# Side-chain swaps in a minibinder against an EfeO-type cupredoxin-like domain

The target is an EfeO-type cupredoxin-like domain-containing protein.

Target sequence: MSKFLRASLLMLSLGVVMPAFAGLPSYDLELKDGALNPSTLEVKAGERFKLNLHNTGKGPVEFESQRLRQEKVLAPGAKSFVVIPPLKKGEYEFFDEFHLPDAKGKIIVQ

Starting minibinder: GLSELELWQLYGALEDELKQHPERGDELLPQMDRAITRIAKFSPGPAAVLRARLDRHVAAHRAAQ

In silico complex, binder last:
């Protein structure tokens, strides 16, 4: 795993072998026992992006959004991601169902 | 048996597999159910959240049949 990701340029002179998600804007969301960091994320309208998810807490967490049609449970220590299709301008709420009512955030699409 | 951490990892992997291969619902959903039952012995509150979640997966699977 680590060798091909960090060696993404391993064939510099041979040709281009690019990961399937190369060139996507990428954002990080940390989920920790109900804390969401950042709790507000700004992204560009009409542009596909990757949202990396990392549970840094001791219990389960979740990334869920009705408007994005996303829901993903993460075990303690887990790293994952979702790829979000191009969105219209607006606010897209997300939450962690394990830590409601406090664990809420939003993606602002401009 | 599996530790609580391993059960959470198992549930996550099963859910990911179901999302990638929704046609495998008849196979995967019972495994998710069993994982939740085992998690409930350690963490009944979080297991109840997973139970509600499983009901939604079951409904989605039935709608796709």
């Amino acid at each position: 795993m680590s060798k091909f990701l960090r060696a993404s340029l391993l064939m510099l002179s041979l040709g281009v072998v690019m990961p399937a998600f190369a060139g996507l804007p990428s954002y990080d969301l940390e989920l920790k026992d109900g804390a969401l960091n950042p709790s507000t994320l700004e992204v560009k309208a009409g542009e596909r992006f990757k949202l990396n998810l990392h549970n840094t807490g001791k219990g389960p967490v979740e990334f869920e959004s009705q408007r994005l049609r996303q829901e993903k449970v993460l075990a303690p220590g887990a790293k994952s991601f979702v790829v979000i299709p191009p969105l219209k301008k607006g606010e897209y709420e997300f939450f962690d169902e394990f830590h409601l009512p406090d664990a809420k955030g939003k993606i602002i699409v401009q | 048996g599996l530790s609580e951490l391993e059960l959470w990892q198992l549930y996550g992997a099963l859910e990911d597999e179901l999302k990638q291969h929704p046609e495998r619902g008849d196979e995967l959903l019972p495994q998710m159910d069993r994982a939740i039952t085992r998690i409930a012995k350690f963490s009944p509150g979080p297991a109840a959240v997973l139970r509600a979640r499983l009901d939604r997966h079951v409904a989605a699977h039935r709608a796709a049949q």

All structures here are computed, so every effect on binding is a prediction rather than a measurement.

## Step 1: L5F

L5F, in the binder's first helix, is predicted to destabilize the complex. Leucine rests against P76 in a target loop, whereas the phenylalanine variant cannot be placed reliably on the target. The ring may be too bulky here, but there are no new contacts to test that against. The starting design remains the template for the next swap.

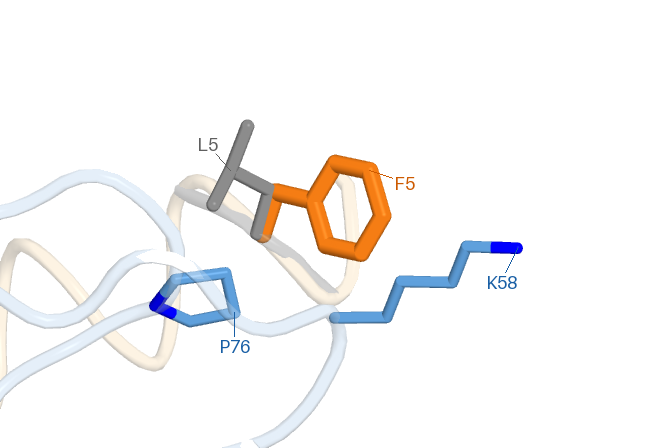
L5F laid onto the earlier pose, with the old side chain gray, the new one orange, and target K58 and P76 blue. The close-ups each come from a single predicted structure, whose polar contacts are dashed; the text counts only contacts that most of the models share.

## Step 2: P46Y

With P46Y, in helix 3, the modelled interface improves greatly. Proline reaches only target F98, while tyrosine lies against P60, F98 and H99 and hydrogen-bonds to H99. The ring probably helps by spanning two target loops, with its hydroxyl securing the edge. Nearby, binder R53 gains a salt bridge to target E97, and binder R56 loses its bridge to E71. Y46 enters the template.

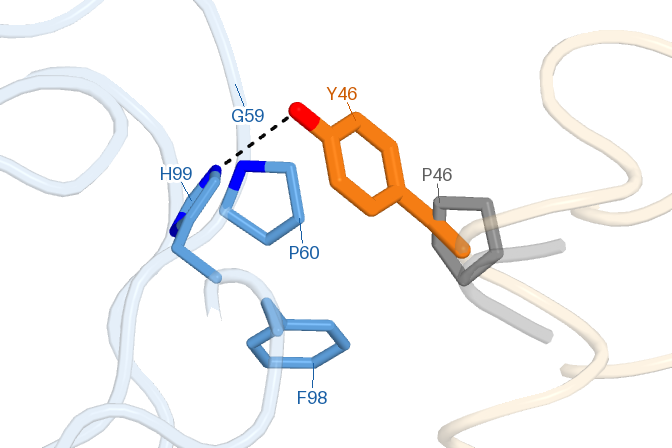
P46Y beside target G59, P60, F98 and H99.

## Step 3: G12A

G12A, in helix 1, is predicted to stabilize the complex substantially. Glycine only grazes V73, on a target strand, and the alanine methyl sits firmly against it. Alanine also favors a helix more than glycine does, so packing and backbone stability may both contribute. The swap is carried forward.

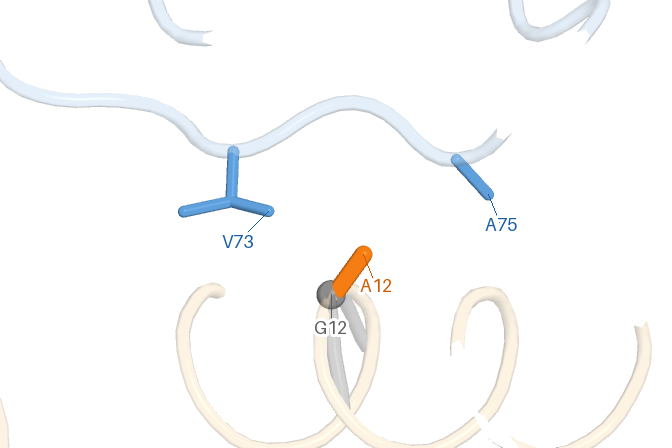
G12A with target V73 and A75.

## Step 4: E15S

E15S makes the design more likely to bind, by the model, and joins the template. Both side chains merely brush target V73 from helix 1, so the contact changes lie elsewhere. Binder K19 gains a hydrogen bond to the backbone of target R69, and binder H57 gains one to target E71. Binder R53 shifts its packing from target E62 to E71, giving up salt bridges to E64 and E97.

In the starting design, binder E15 lies close to the like charge of target E71. Removing it plausibly relieves repulsion and lets the neighboring polar groups settle.

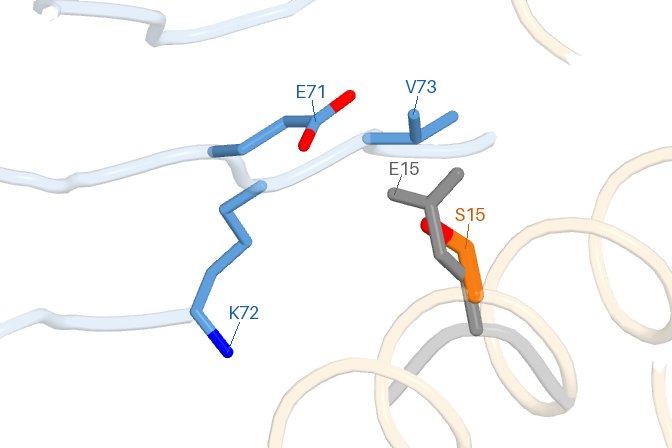
E15S near target E71, K72 and V73.

## Step 5: R38E

The charge reversal R38E is predicted to be neutral. This position is on helix 2, where neither arginine nor glutamate keeps a contact with the target, which probably explains the indifference. The template retains R38.

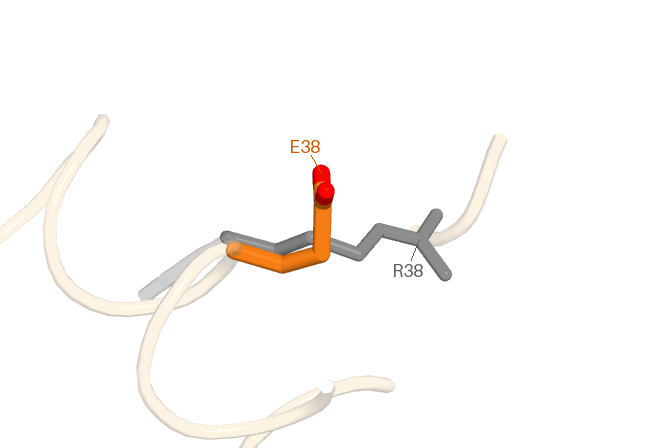
R38E, with no target residue near enough to draw.

## Step 6: A12L

The modelled interface deteriorates sharply with A12L. Alanine touches target V73 alone, and leucine extends to L74 and A75 as well. Its neighbors on helix 1 lose ground, however: binder W8 leaves target A75, binder Y11 leaves V73, and binder D16 loses its salt bridge to K72. The larger side chain seems to wedge the helix out of position, at a cost the added contacts do not repay. A12 stays.

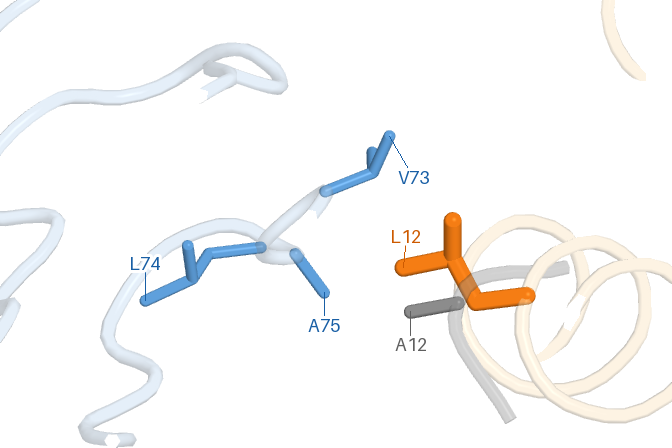
A12L against target V73, L74 and A75.

## Step 7: Y11L

Y11L, also in helix 1, is predicted to be deleterious. Tyrosine leans on target V73, while leucine makes no lasting contact, and binder W8 comes away from target F98 too. Leucine presumably lacks the reach to help cover V73. Although binder R53 picks up target E97, the template keeps Y11.

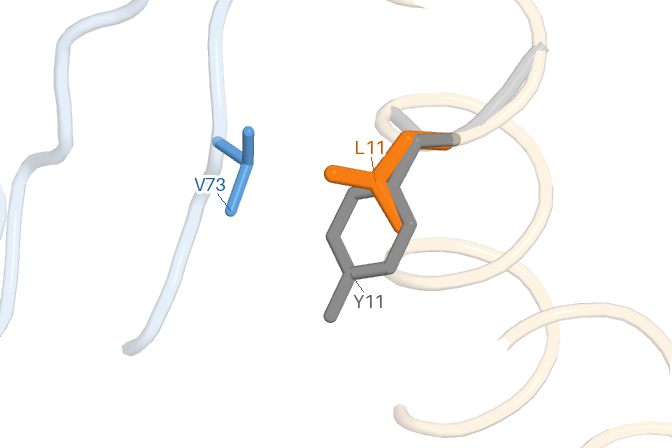
Y11L next to target V73.

## Step 8: W8I

By the model, W8I leaves the design far less likely to bind. The tryptophan on helix 1 spreads across target P60, A75, P76 and F98, tying several loops together. With isoleucine there is no trustworthy pose from which to read contacts. A small, branched side chain probably cannot replace the broad indole face, and the swap is dropped.

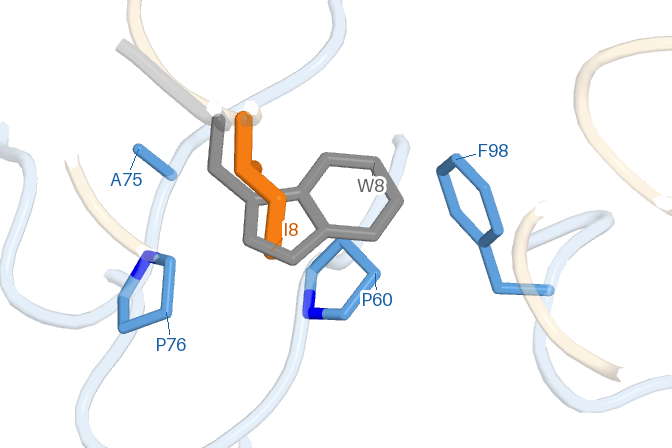
W8I laid onto the earlier pose, among target P60, A75, P76 and F98.

## Step 9: A52R

A52R leaves the modelled interface essentially unchanged. Although helix 3 supplies much of the binding surface, neither alanine nor arginine at this position engages the target steadily. An extra positive charge apparently offers little without a partner, and the template stays as it is.

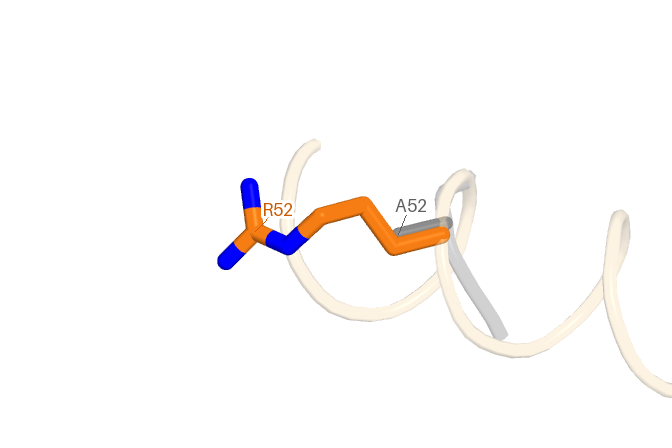
A52R, with no target residue within drawing distance.

## Step 10: V49N

V49N, in helix 3, is predicted to destabilize the complex severely. Valine nestles against target E97 and F98. Asparagine still touches F98 and hydrogen-bonds to the E97 backbone, but target E71 loses both its packing with binder R53 and its hydrogen bond to binder H57. The new bond probably does not cover the cost of stripping water from an amide beside an aromatic ring. V49 is retained.

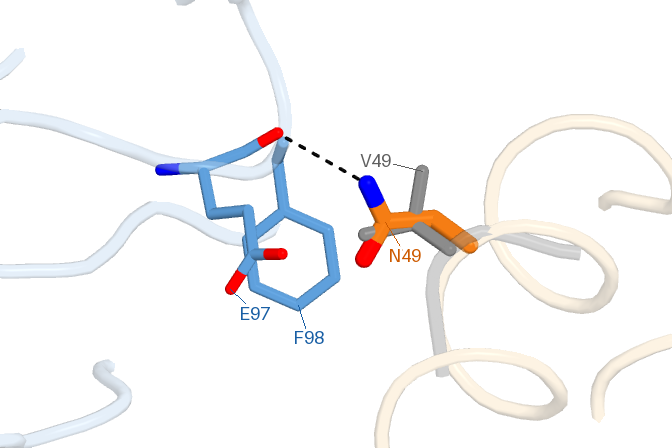
V49N with target E97 and F98.

## Step 11: W8F

With W8F the modelled interface deteriorates, though less than with W8I. Phenylalanine preserves the contacts with target P60, A75 and P76 but misses F98, and binder Y46 loses its packing and hydrogen bond with target H99. The series suggests that an aromatic ring does part of the job and the larger indole completes it. Tryptophan remains in the template.

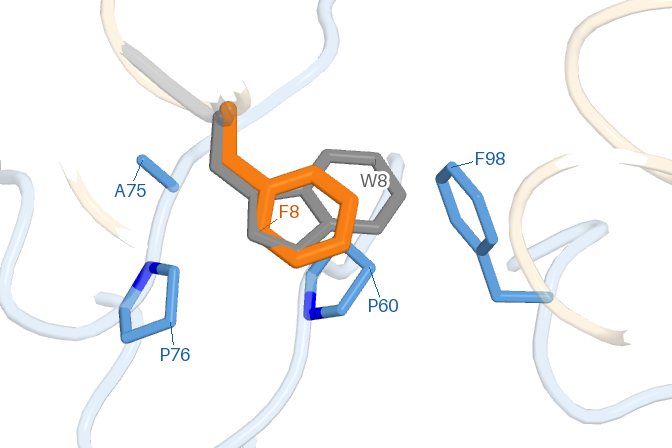
W8F among target P60, A75, P76 and F98.

## Step 12: Y46H

Y46H is predicted to be strongly deleterious and is not kept. Histidine still meets target P60 and F98, but it neither packs against H99 nor hydrogen-bonds to it. Binder A12 also slips off target V73. A polar aromatic ring seems insufficient here without the length of tyrosine.

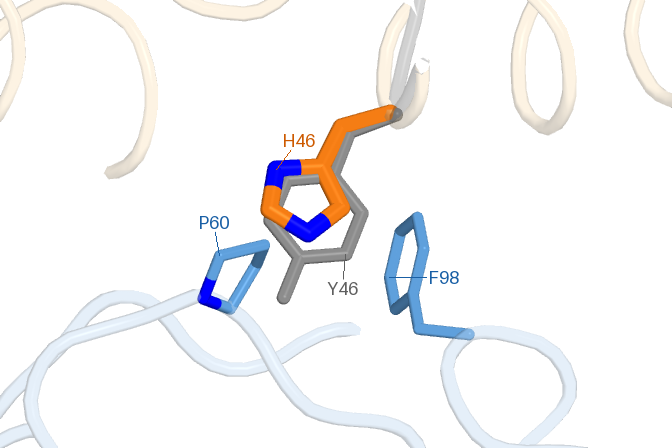
Y46H near target P60 and F98, with the old binder laid onto the new pose.

## Step 13: A12W

A12W makes binding much less likely, by the model. Tryptophan keeps alanine's contact with target V73 and adds F98, but binder L5 loses target P76, and binder W8 loses both A75 and P76. As with leucine, bulk here appears to unseat the neighbors along helix 1. The template holds on to alanine.

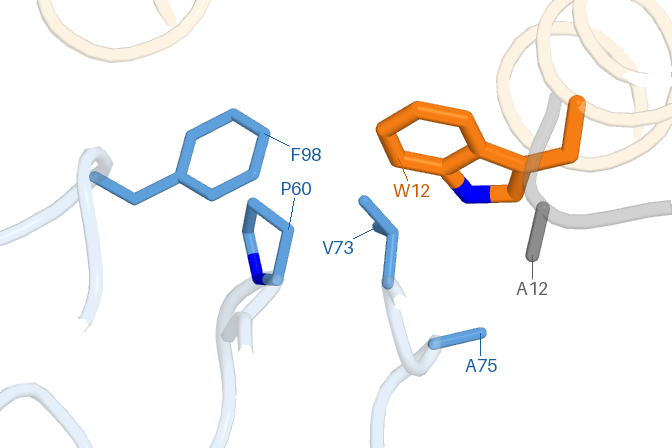
A12W with target P60, V73, A75 and F98.

## Step 14: Y46K

A large destabilization of the complex is predicted for Y46K. Lysine lies along target P60 and F98 but gives up tyrosine's hold on H99. On helix 1, binder W8 trades target P76 for V73, and binder A12 loses V73. Lysine has length, but its flexible chain probably cannot stand in for a flat ring with a fixed hydroxyl. Y46 stays.

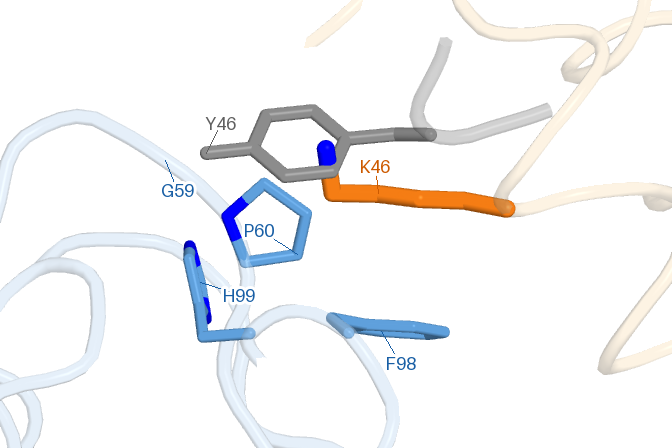
Y46K beside target G59, P60, F98 and H99.

## Step 15: R56L

R56L, in helix 3, is predicted to be deleterious. Arginine forms a salt bridge with target E97, while leucine finds no steady partner. Binder R53 takes up a bridge to E97, apparently without making up the loss on this acidic patch. The template keeps R56.

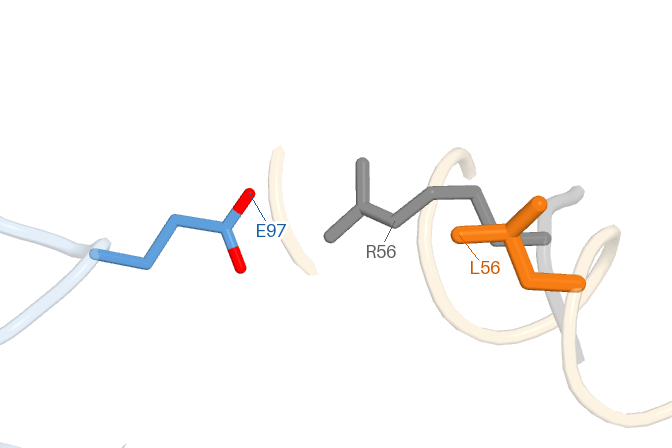
R56L opposite target E97.

## Step 16: Y46L

With Y46L the modelled interface deteriorates greatly, and the swap is set aside. Leucine keeps tyrosine's packing on target P60 and F98 but loses H99. Binder W8 also parts from target P76, and binder R56 from E97. Proline, histidine, lysine and leucine all miss H99 and all fare far worse than tyrosine. That implicates the H99 contact, although no variant separates its hydrogen bond from its packing.

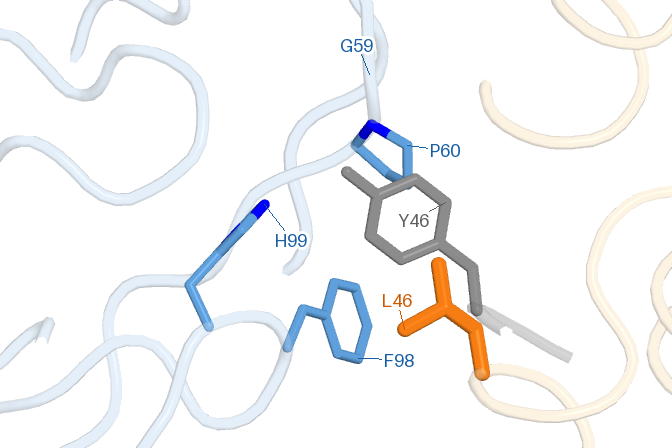
Y46L with target G59, P60, F98 and H99.

## The final template: P46Y, G12A and E15S

The best design in the series is the template from step 4. It has a confidently modelled interface and is predicted to be far more likely to bind than the start.

Final minibinder: GLSELELWQLYAALSDELKQHPERGDELLPQMDRAITRIAKFSPGYAAVLRARLDRHVAAHRAAQ

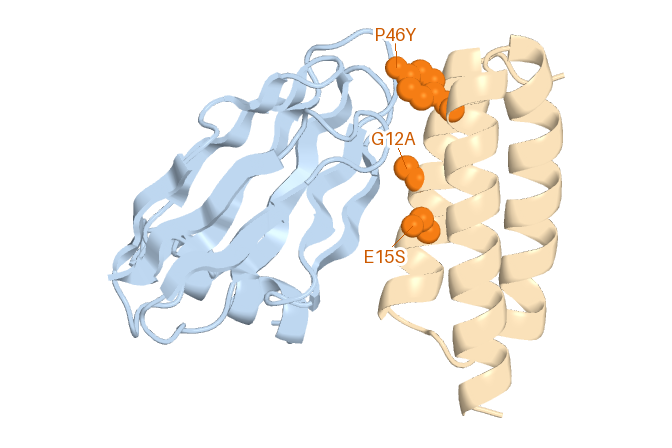
The whole final complex, with the target pale blue, the binder pale orange, and the side chains from G12A, E15S and P46Y as orange spheres.

## What this target wants from a binder

The predictions favor two large aromatics over the target's loops: binder W8 across P60, A75, P76 and F98, and binder Y46 across P60, F98 and H99, with a hydrogen bond to H99. Around them they favor close nonpolar packing, with binder L5 on target P76, binder V49 and the untested L50 on F98, and binder Y11 and A12 on V73. At position 12, a methyl does much better than either no side chain or a bulky one.

At the polar edge, the models favor complementary charge. Binder R53 pairs with target E62 and E71, binder R56 with E97, and binder D16 with K72, while binder K19 and H57 add hydrogen bonds. Of these, only R56 is tested directly. Neutral serine is preferred to glutamate at binder position 15, near target E71.

The predictions argue against smaller or nonaromatic residues at binder positions 8 and 46, leucine at 11 or 56, added bulk at 5 or 12, and a polar amide at 49. Positions 38 and 52, which make no steady contact, tolerate the charge changes tried.